Q: A tyrosine stands out from the strands of this binding site, with side chains from a 73-residue minibinder gathered around it. The target is a leucine-rich repeat domain, an L domain-like protein from Heracleum sosnowskyi.

Target sequence: MLGLKECFVEGQISRRLPPEEVNVLREIADQLRKKDWNFSVNPCDENHPNWNTPNIKSRPQYNNSVICSCSFPGGICHIEMIFLKGQDLDGIPPPSLAKLPYIKQIDLTRNYLHGTIPNEWASTKLELMSFIVNRLSGPIPGYIGNISTLKYLSLEHNMFRGSVPAELGKLVNLQNL

Starting binder: DHDPVDVWKINDIASYLDELLGTPVYPELEKDNTIWLVTDSDDTDRVRRLYEKELKRKGLEKKYRVRARKEEN

Predicted structure:
């Protein structure tokens, strides 16, 4: 049996995801129409990473996961990356992603998502955004040019119309269009 | 160690071919810059050639070599 000191320090929970970000993940799940995240499990818990879906054996590059950064003081974690590829998701790109203050990468490759990239994402510090092979439509939004941290953007094989907005020329670090 | 932007492009091409051909296509990127395409298609040469065309369009054709094999299962 462990000593009494360990019982009395339990007020500091390591790898804690703020409840606000858990609630944002619930919103994201609803917006994507994703029904299989287990919210009784901490997404940032190293011991029980139930937020990773098993790869389909024939498509192992579809490594679906929620990745936390836990380098913050006080044992606090934040959602940093979301990879949900080939999940047959038929919702929309989630506006609530912009509520994750440290989100850097979103990869929703090969789903059935419709709609467009939400204008709320203009306030993010995303470095990677991929929607290759979805059902997104309408014009490519010019406000993507406000995401000055963006290094990779893949919108190929969707239903977008019109030309690439001139505002994307503001993205000096972009290495793929 | 591979450039993460290159890895994203490599995976995107495979995802496109997977959809285009209606059969699994995924890349295994080796340390020596060989991209092994693994597919259920019987015509692995066609998969390789289509992939190489896309790789060239992305400016990566001189950096990476492409090979293809049929999934053994």
């Amino acid at each position: 049996m462990l000593g009494l000191k360990e019982c009395f320090v339990e007020g500091q929970i390591s790898r804690r995801l703020p409840p606000e970000e858990v609630n944002v993940l619930r919103e994201i799940a609803d917006q994507l129409r994703k029904k299989d995240w287990n919210f009784s499990v901490n997404p940032c818990d190293e011991n029980h990473p139930n937020w990773n879906t098993p790869n389909i054996k024939s498509r192992p590059q579809y490594n679906n996961s929620v990745i936390c950064s836990c380098s913050f003081p006080g044992g606090i974690c934040h959602i940093e990356m979301i990879f949900l590829k080939g999940q047959d998701l038929d919702g929309i790109p989630p506006p609530s992603l912009a509520k994750l203050p440290y989100i850097k990468q979103i990869d929703l490759t090969r789903n059935y998502l419709h709609g467009t990239i939400p204008n709320e994402w203009a306030s993010t510090k995303l470095e990677l955004m991929s929607f290759i092979v979805n059902r997104l439509s309408g014009p490519i939004p010019g406000y993507i040019g406000n995401i000055s941290t963006l290094k990779y953007l893949s919108l190929e094989h969707n239903m977008f119309r019109g030309s690439v907005p001139a505002e994307l020329g503001k993205l000096v670090n972009l290495q793929n269009l | 160690d591979h450039d993460p932007v290159d890895v994203w492009k490599i995976n995107d091409i495979a995802s496109y071919l997977d959809e285009l051909l209606g059969t699994p296509v995924y890349p295994e990127l080796e340390k020596d810059n060989t991209i092994w395409l693994v597919t259920d298609s019987d015509d692995t040469d066609r998969v390789r050639r289509l992939y190489e065309k896309e790789l060239k369009r992305k400016g990566l054709e001189k950096k990476y070599r492409v090979r293809a094999r049929k999934e053994e299962n």

How do the two meet?

A: Every structure and binding effect here comes from computation, not measurement. That tyrosine is target Y152, and it meets V5, W8 and D12 of the binder's first helix. Farther along, binder D18 and E19 form salt bridges with target R110. Binder positions 24 to 26 follow the target loop from S58 to Q61, while binder R57 and K58, in the second helix, pair with target E156.

Q: Should changing the binder from K to R at position 58 count as a gain of binding?

A: No, a large loss is predicted. The lysine forms a salt bridge with target E156, whereas the arginine variant has no reliable placement. The charge is the same, so arginine's broader tip may fit poorly.

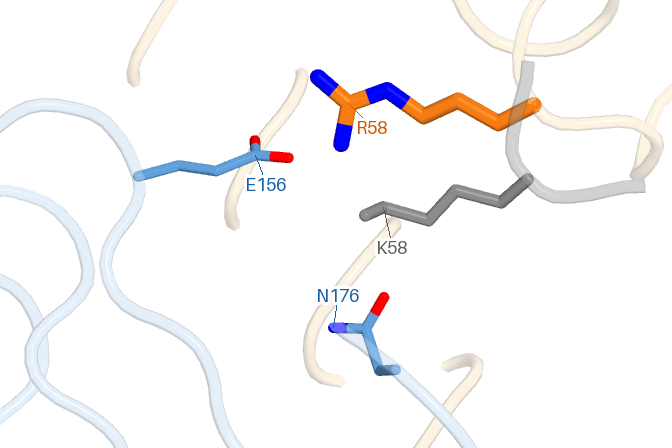
K to R at position 58, with the old side chain gray, the new one orange, and target E156 and N176 blue. Here and below, any dashes link polar atoms that lie close in one sampled model; some don't hold up in repeat predictions, and the text doesn't count them.

Q: Which binds more strongly, K to R at position 9 or the parent sequence?

A: Neither; they look about equivalent in the predictions. This first-helix lysine only grazes target Y152, Q175 and N176. Arginine rests against Y152 to no evident benefit, so lysine stays.

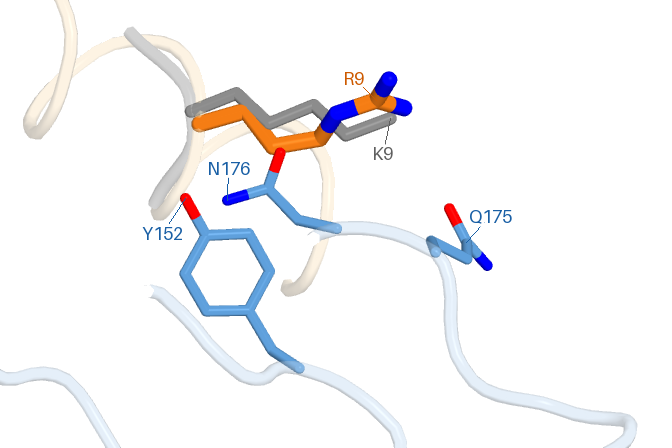
K to R at position 9, near target Y152, Q175 and N176.

Q: Does Y to N at position 26 hold the target more tightly?

A: Yes, the modelled grip tightens, and this becomes the parent sequence. The tyrosine, in the binder's first strand, lies against target S58, P60 and Q61. Asparagine still touches Q61 and adds hydrogen bonds to it and to the S58 backbone, suggesting that a small amide suits this polar loop.

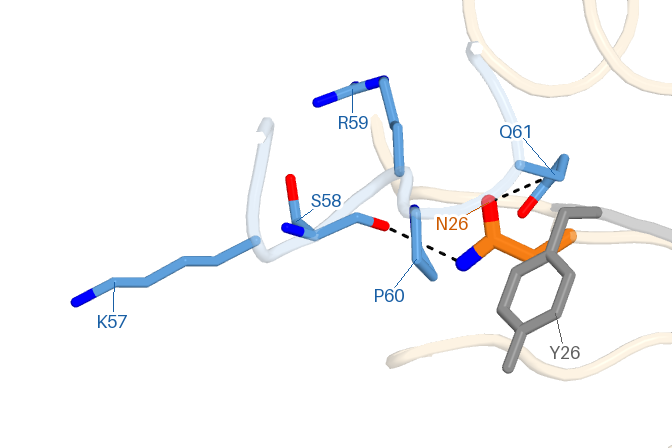
Y to N at position 26, beside the target stretch from K57 to Q61.

Q: Is binding lost with E to W at position 19?

A: Yes, predicted binding declines sharply. The glutamate pairs with target R110 and touches V133, and with tryptophan no convincing complex emerges. Losing that salt bridge may be costly in this particular parent sequence, which is retained.

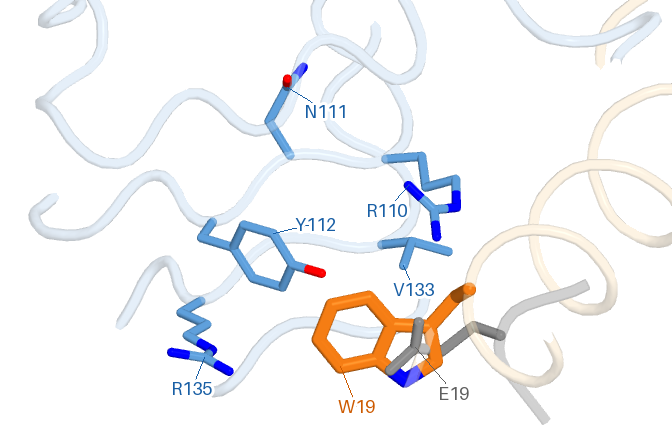
E to W at position 19, with target R110, V133 and their neighbours.

Q: Does P to Y at position 24 help, hurt or make no difference?

A: It hurts predicted binding and is set aside. This binder loop position trades contact with target S58 for R59. Binder N11 and P27 gain contact with target P60, but hydrogen bonds from binder S15 to target Y62 and from binder N26 to target Q61 disappear, which may outweigh the gains.

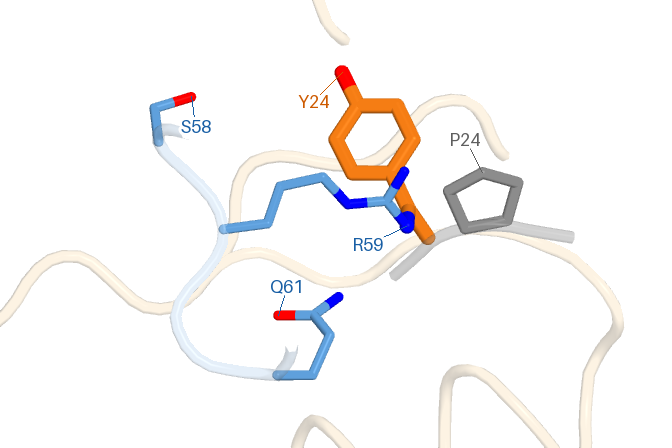
P to Y at position 24, beside target S58, R59 and Q61.

Q: Does D to W at position 18 weaken the interaction?

A: Yes, the computed interaction is far weaker, so aspartate stays. It bridges to target R59 and R110, while the variant finds no dependable position. A bulky neutral ring is probably a poor substitute for an acid among arginines.

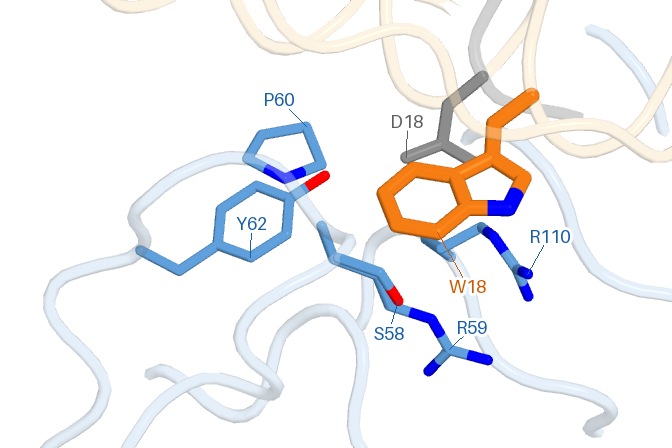
D to W at position 18, with target residues including R59, Y62 and R110.

Q: Is P to S at position 27 a gain-of-binding change?

A: No, it is predicted to be neutral, and proline remains. The proline, in the first strand, just brushes target Q61. Serine makes a backbone hydrogen bond to Q61, but binder N26 loses its own bond there, so the effects may cancel.

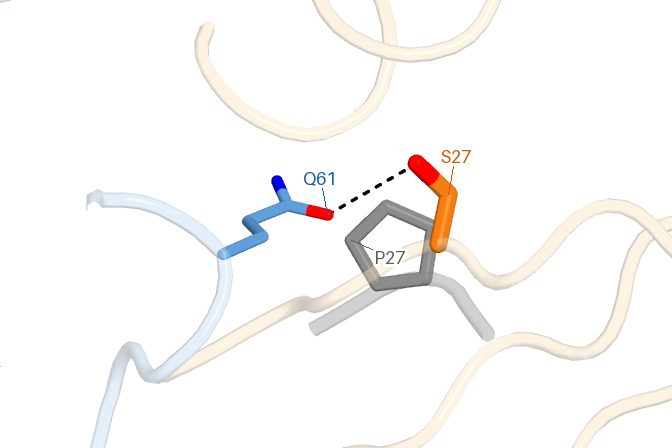
P to S at position 27, next to target Q61.

Q: This step combines E to W at position 19, P to Y at position 24 and P to A at position 27. How does it rank against the parent sequence?

A: The variant is predicted to bind more strongly, and all three changes carry forward. Binder W19 lies against target R110 and V133, without the old salt bridge. Position 24 shifts from target S58 to Q61, and A27 makes no lasting contact. Binder W8 gains packing against target F83, I106 and D107. Meanwhile, binder K9 leaves target N176, and binder D12 and N26 lose hydrogen bonds to target S154 and the S58 backbone, respectively.

W19 and Y24 each fare badly alone, so the combination may seat the helix differently. Alanine is never tried alone, and no single change can take the credit.

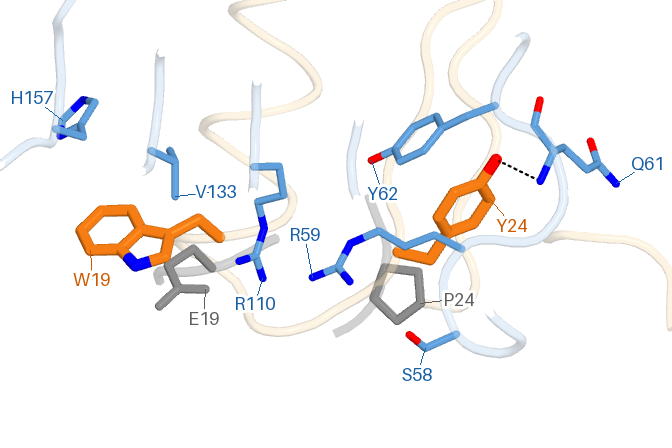
E to W at position 19 and P to Y at position 24, with target residues including Q61, R110 and V133.

Q: Does W to I at position 8 give a tighter hold?

A: Seemingly not; the predicted grip loosens greatly, and tryptophan is kept. Its ring spreads over target F83, Q105, I106, D107, L128, M129, S130 and Y152. The isoleucine variant cannot be placed with confidence, plausibly because a small branched side chain cannot cover that expanse of sheet.

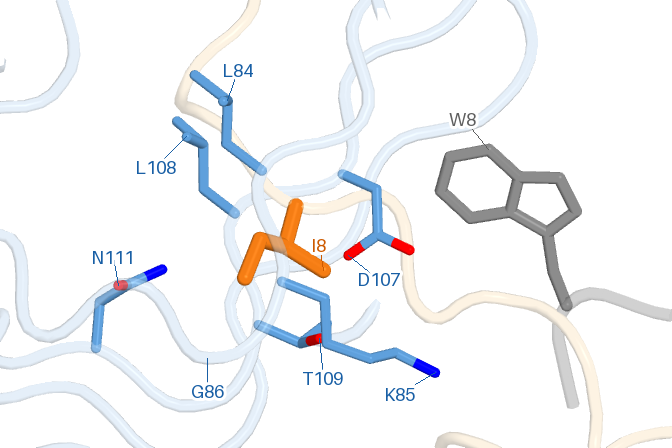
W to I at position 8, laid onto the earlier design's pose, with target residues including K85, D107 and T109.

Q: Is binding lost with E to R at position 71?

A: No, a gain is predicted, and arginine joins the parent sequence. The glutamate, in a loop near the binder's end, has no stable target contact, and arginine only skims target P60. The contacts do not explain the improvement.

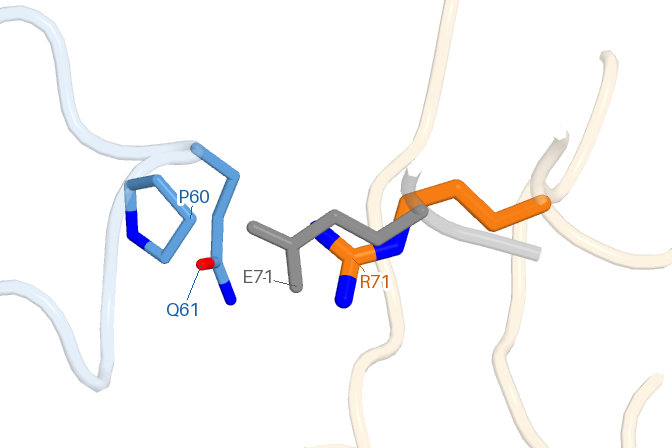
E to R at position 71, with target P60 and Q61.

Q: How does Y to F at position 24 rate?

A: It hurts predicted binding badly, so tyrosine stays. Without the hydroxyl, the ring keeps target P60 but loses Q61. Hydrogen bonds from binder S15 to target Y62 and from binder D18 to target Q61 also go, although new contacts appear, including a bond from binder R71 to the target S58 backbone. The hydroxyl may help position the binder along this loop.

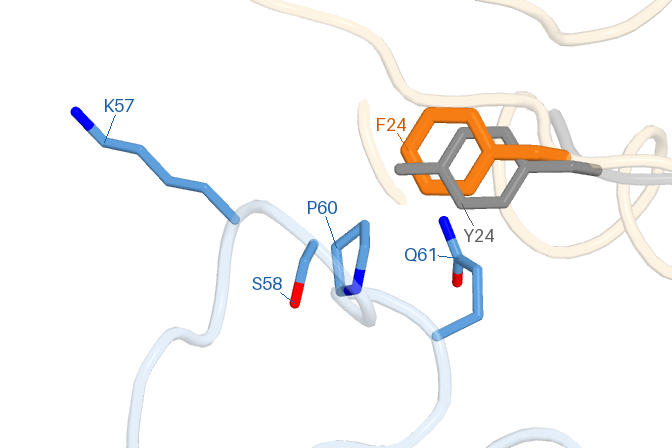
Y to F at position 24, beside target K57, S58, P60 and Q61.

Q: Do D to Y at position 12, Y to L at position 16 and R to K at position 71 together weaken the interaction?

A: Yes, it is expected to weaken severely, and none is kept. In the parent sequence, D12 hydrogen-bonds to target T109, S130 and Y152, Y16 leans on target H157, and R71 hardly reaches target P60. The variant has no trustworthy bound arrangement. Disrupting the aspartate's bonds is a plausible cause, but this step cannot separate the changes.

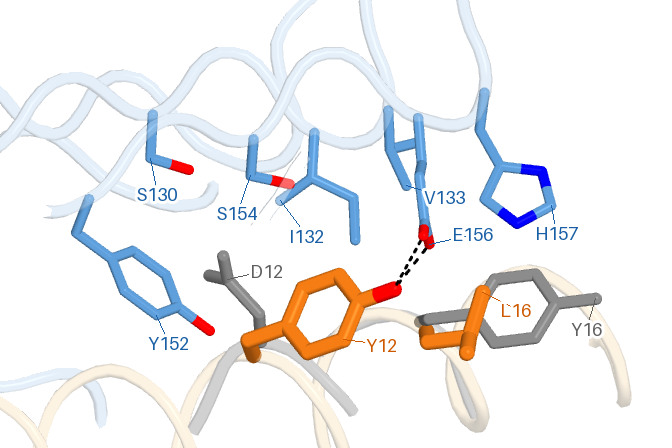
D to Y at position 12 and Y to L at position 16, with target residues including S130, Y152 and H157.

Q: Should V to Y at position 5 be considered a gain of binding?

A: No, the predicted loss is large, and valine remains. It nestles against target K151, Y152 and Q175 near the start of the first helix. With tyrosine the binder's placement is uncertain, perhaps because the ring is too big for that space.

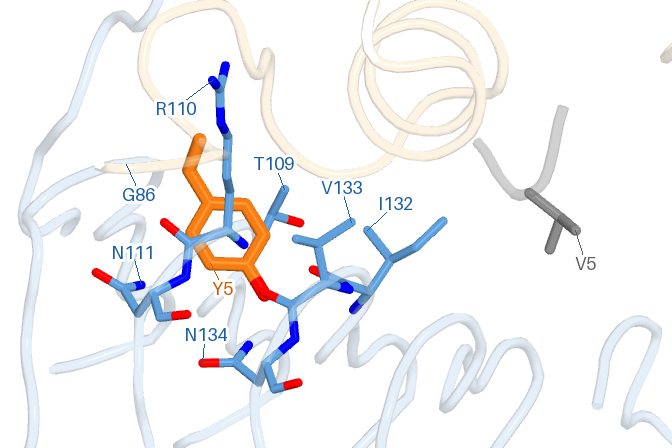
V to Y at position 5, laid onto the earlier design's pose, with target residues including T109, R110 and I132.

Q: Which is stronger, D to H at position 18 or the parent sequence?

A: The parent sequence is predicted to bind more strongly, and it stands. Aspartate hydrogen-bonds to target Q61 and forms a salt bridge with R110. Histidine hydrogen-bonds to target Y62 and R110 but lacks the charge pairing. Binder S15 also moves from target Y62 to Q61 and R110, and binder W19 loses R110. Negative charge again seems to matter here.

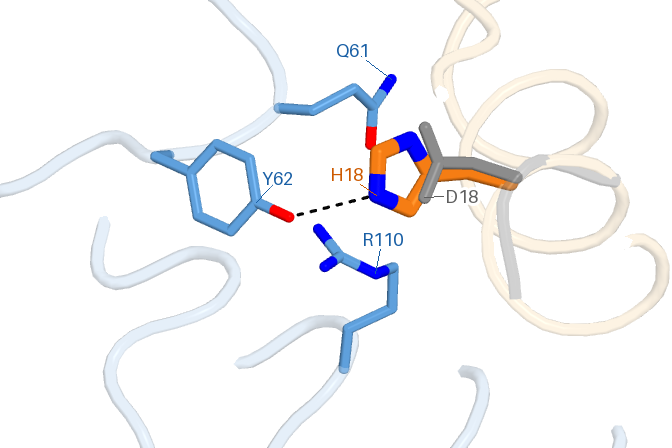
D to H at position 18, among target Q61, Y62 and R110.

Q: Does the binder hold on more tightly with D to S at position 12, D to Y at position 18 and Y to F at position 24?

A: Seemingly not; the modelled hold is far looser, with no well-defined complex. The changes remove the acid that bonds to target T109, S130 and Y152, the acid paired with target R110, and the hydroxyl of the ring beside target Q61. F24 is already damaging alone, so the others' share is unknown.

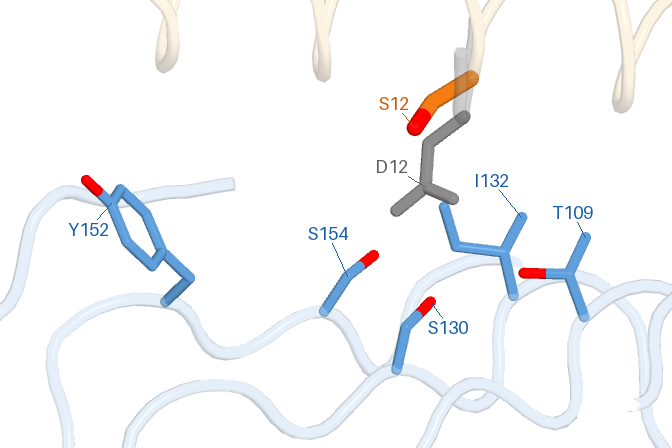
D to S at position 12, with target T109, S130, I132, Y152 and S154.

Q: Which design comes out best overall?

A: The one carrying W19, Y24, N26, A27 and R71. Its predicted binding is far better than the starting binder's, and its interface is modelled with confidence.

Final binder: DHDPVDVWKINDIASYLDWLLGTYVNAELEKDNTIWLVTDSDDTDRVRRLYEKELKRKGLEKKYRVRARKREN

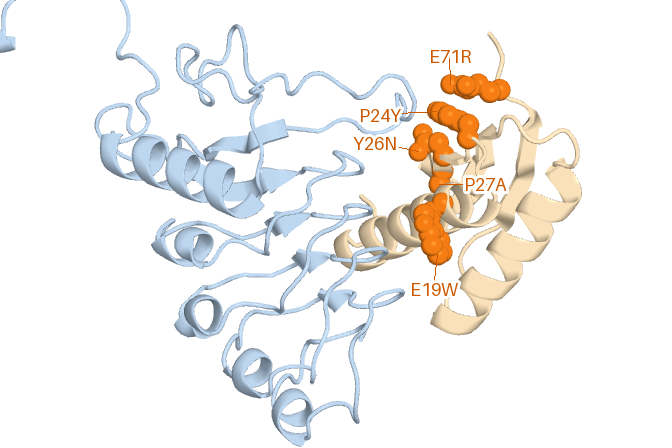
The whole final complex, with the target pale blue, the binder pale orange, and side chains that differ from the start as orange spheres.

Q: What does this target want from a binder?

A: The predictions favor a helix across the target's strands, with a compact V5 and a broad aromatic W8 beside target Y152. Binder D12 supplies hydrogen bonds there despite the like charge of nearby target D107, though it is never changed alone. They also favor an acid at position 18 for target R110 and lysine at 58 for target E156.

Along the target loop around Q61, they prefer binder Y24 and a small polar N26, with the bond from binder S15 to target Y62 intact. W19 and Y24 are favored when introduced together with A27, but not singly, and R71 helps for unclear reasons. The changes to avoid are a large ring at 5, a smaller aliphatic side chain at 8, loss of the acid at 18, phenylalanine for tyrosine at 24, and arginine at 58.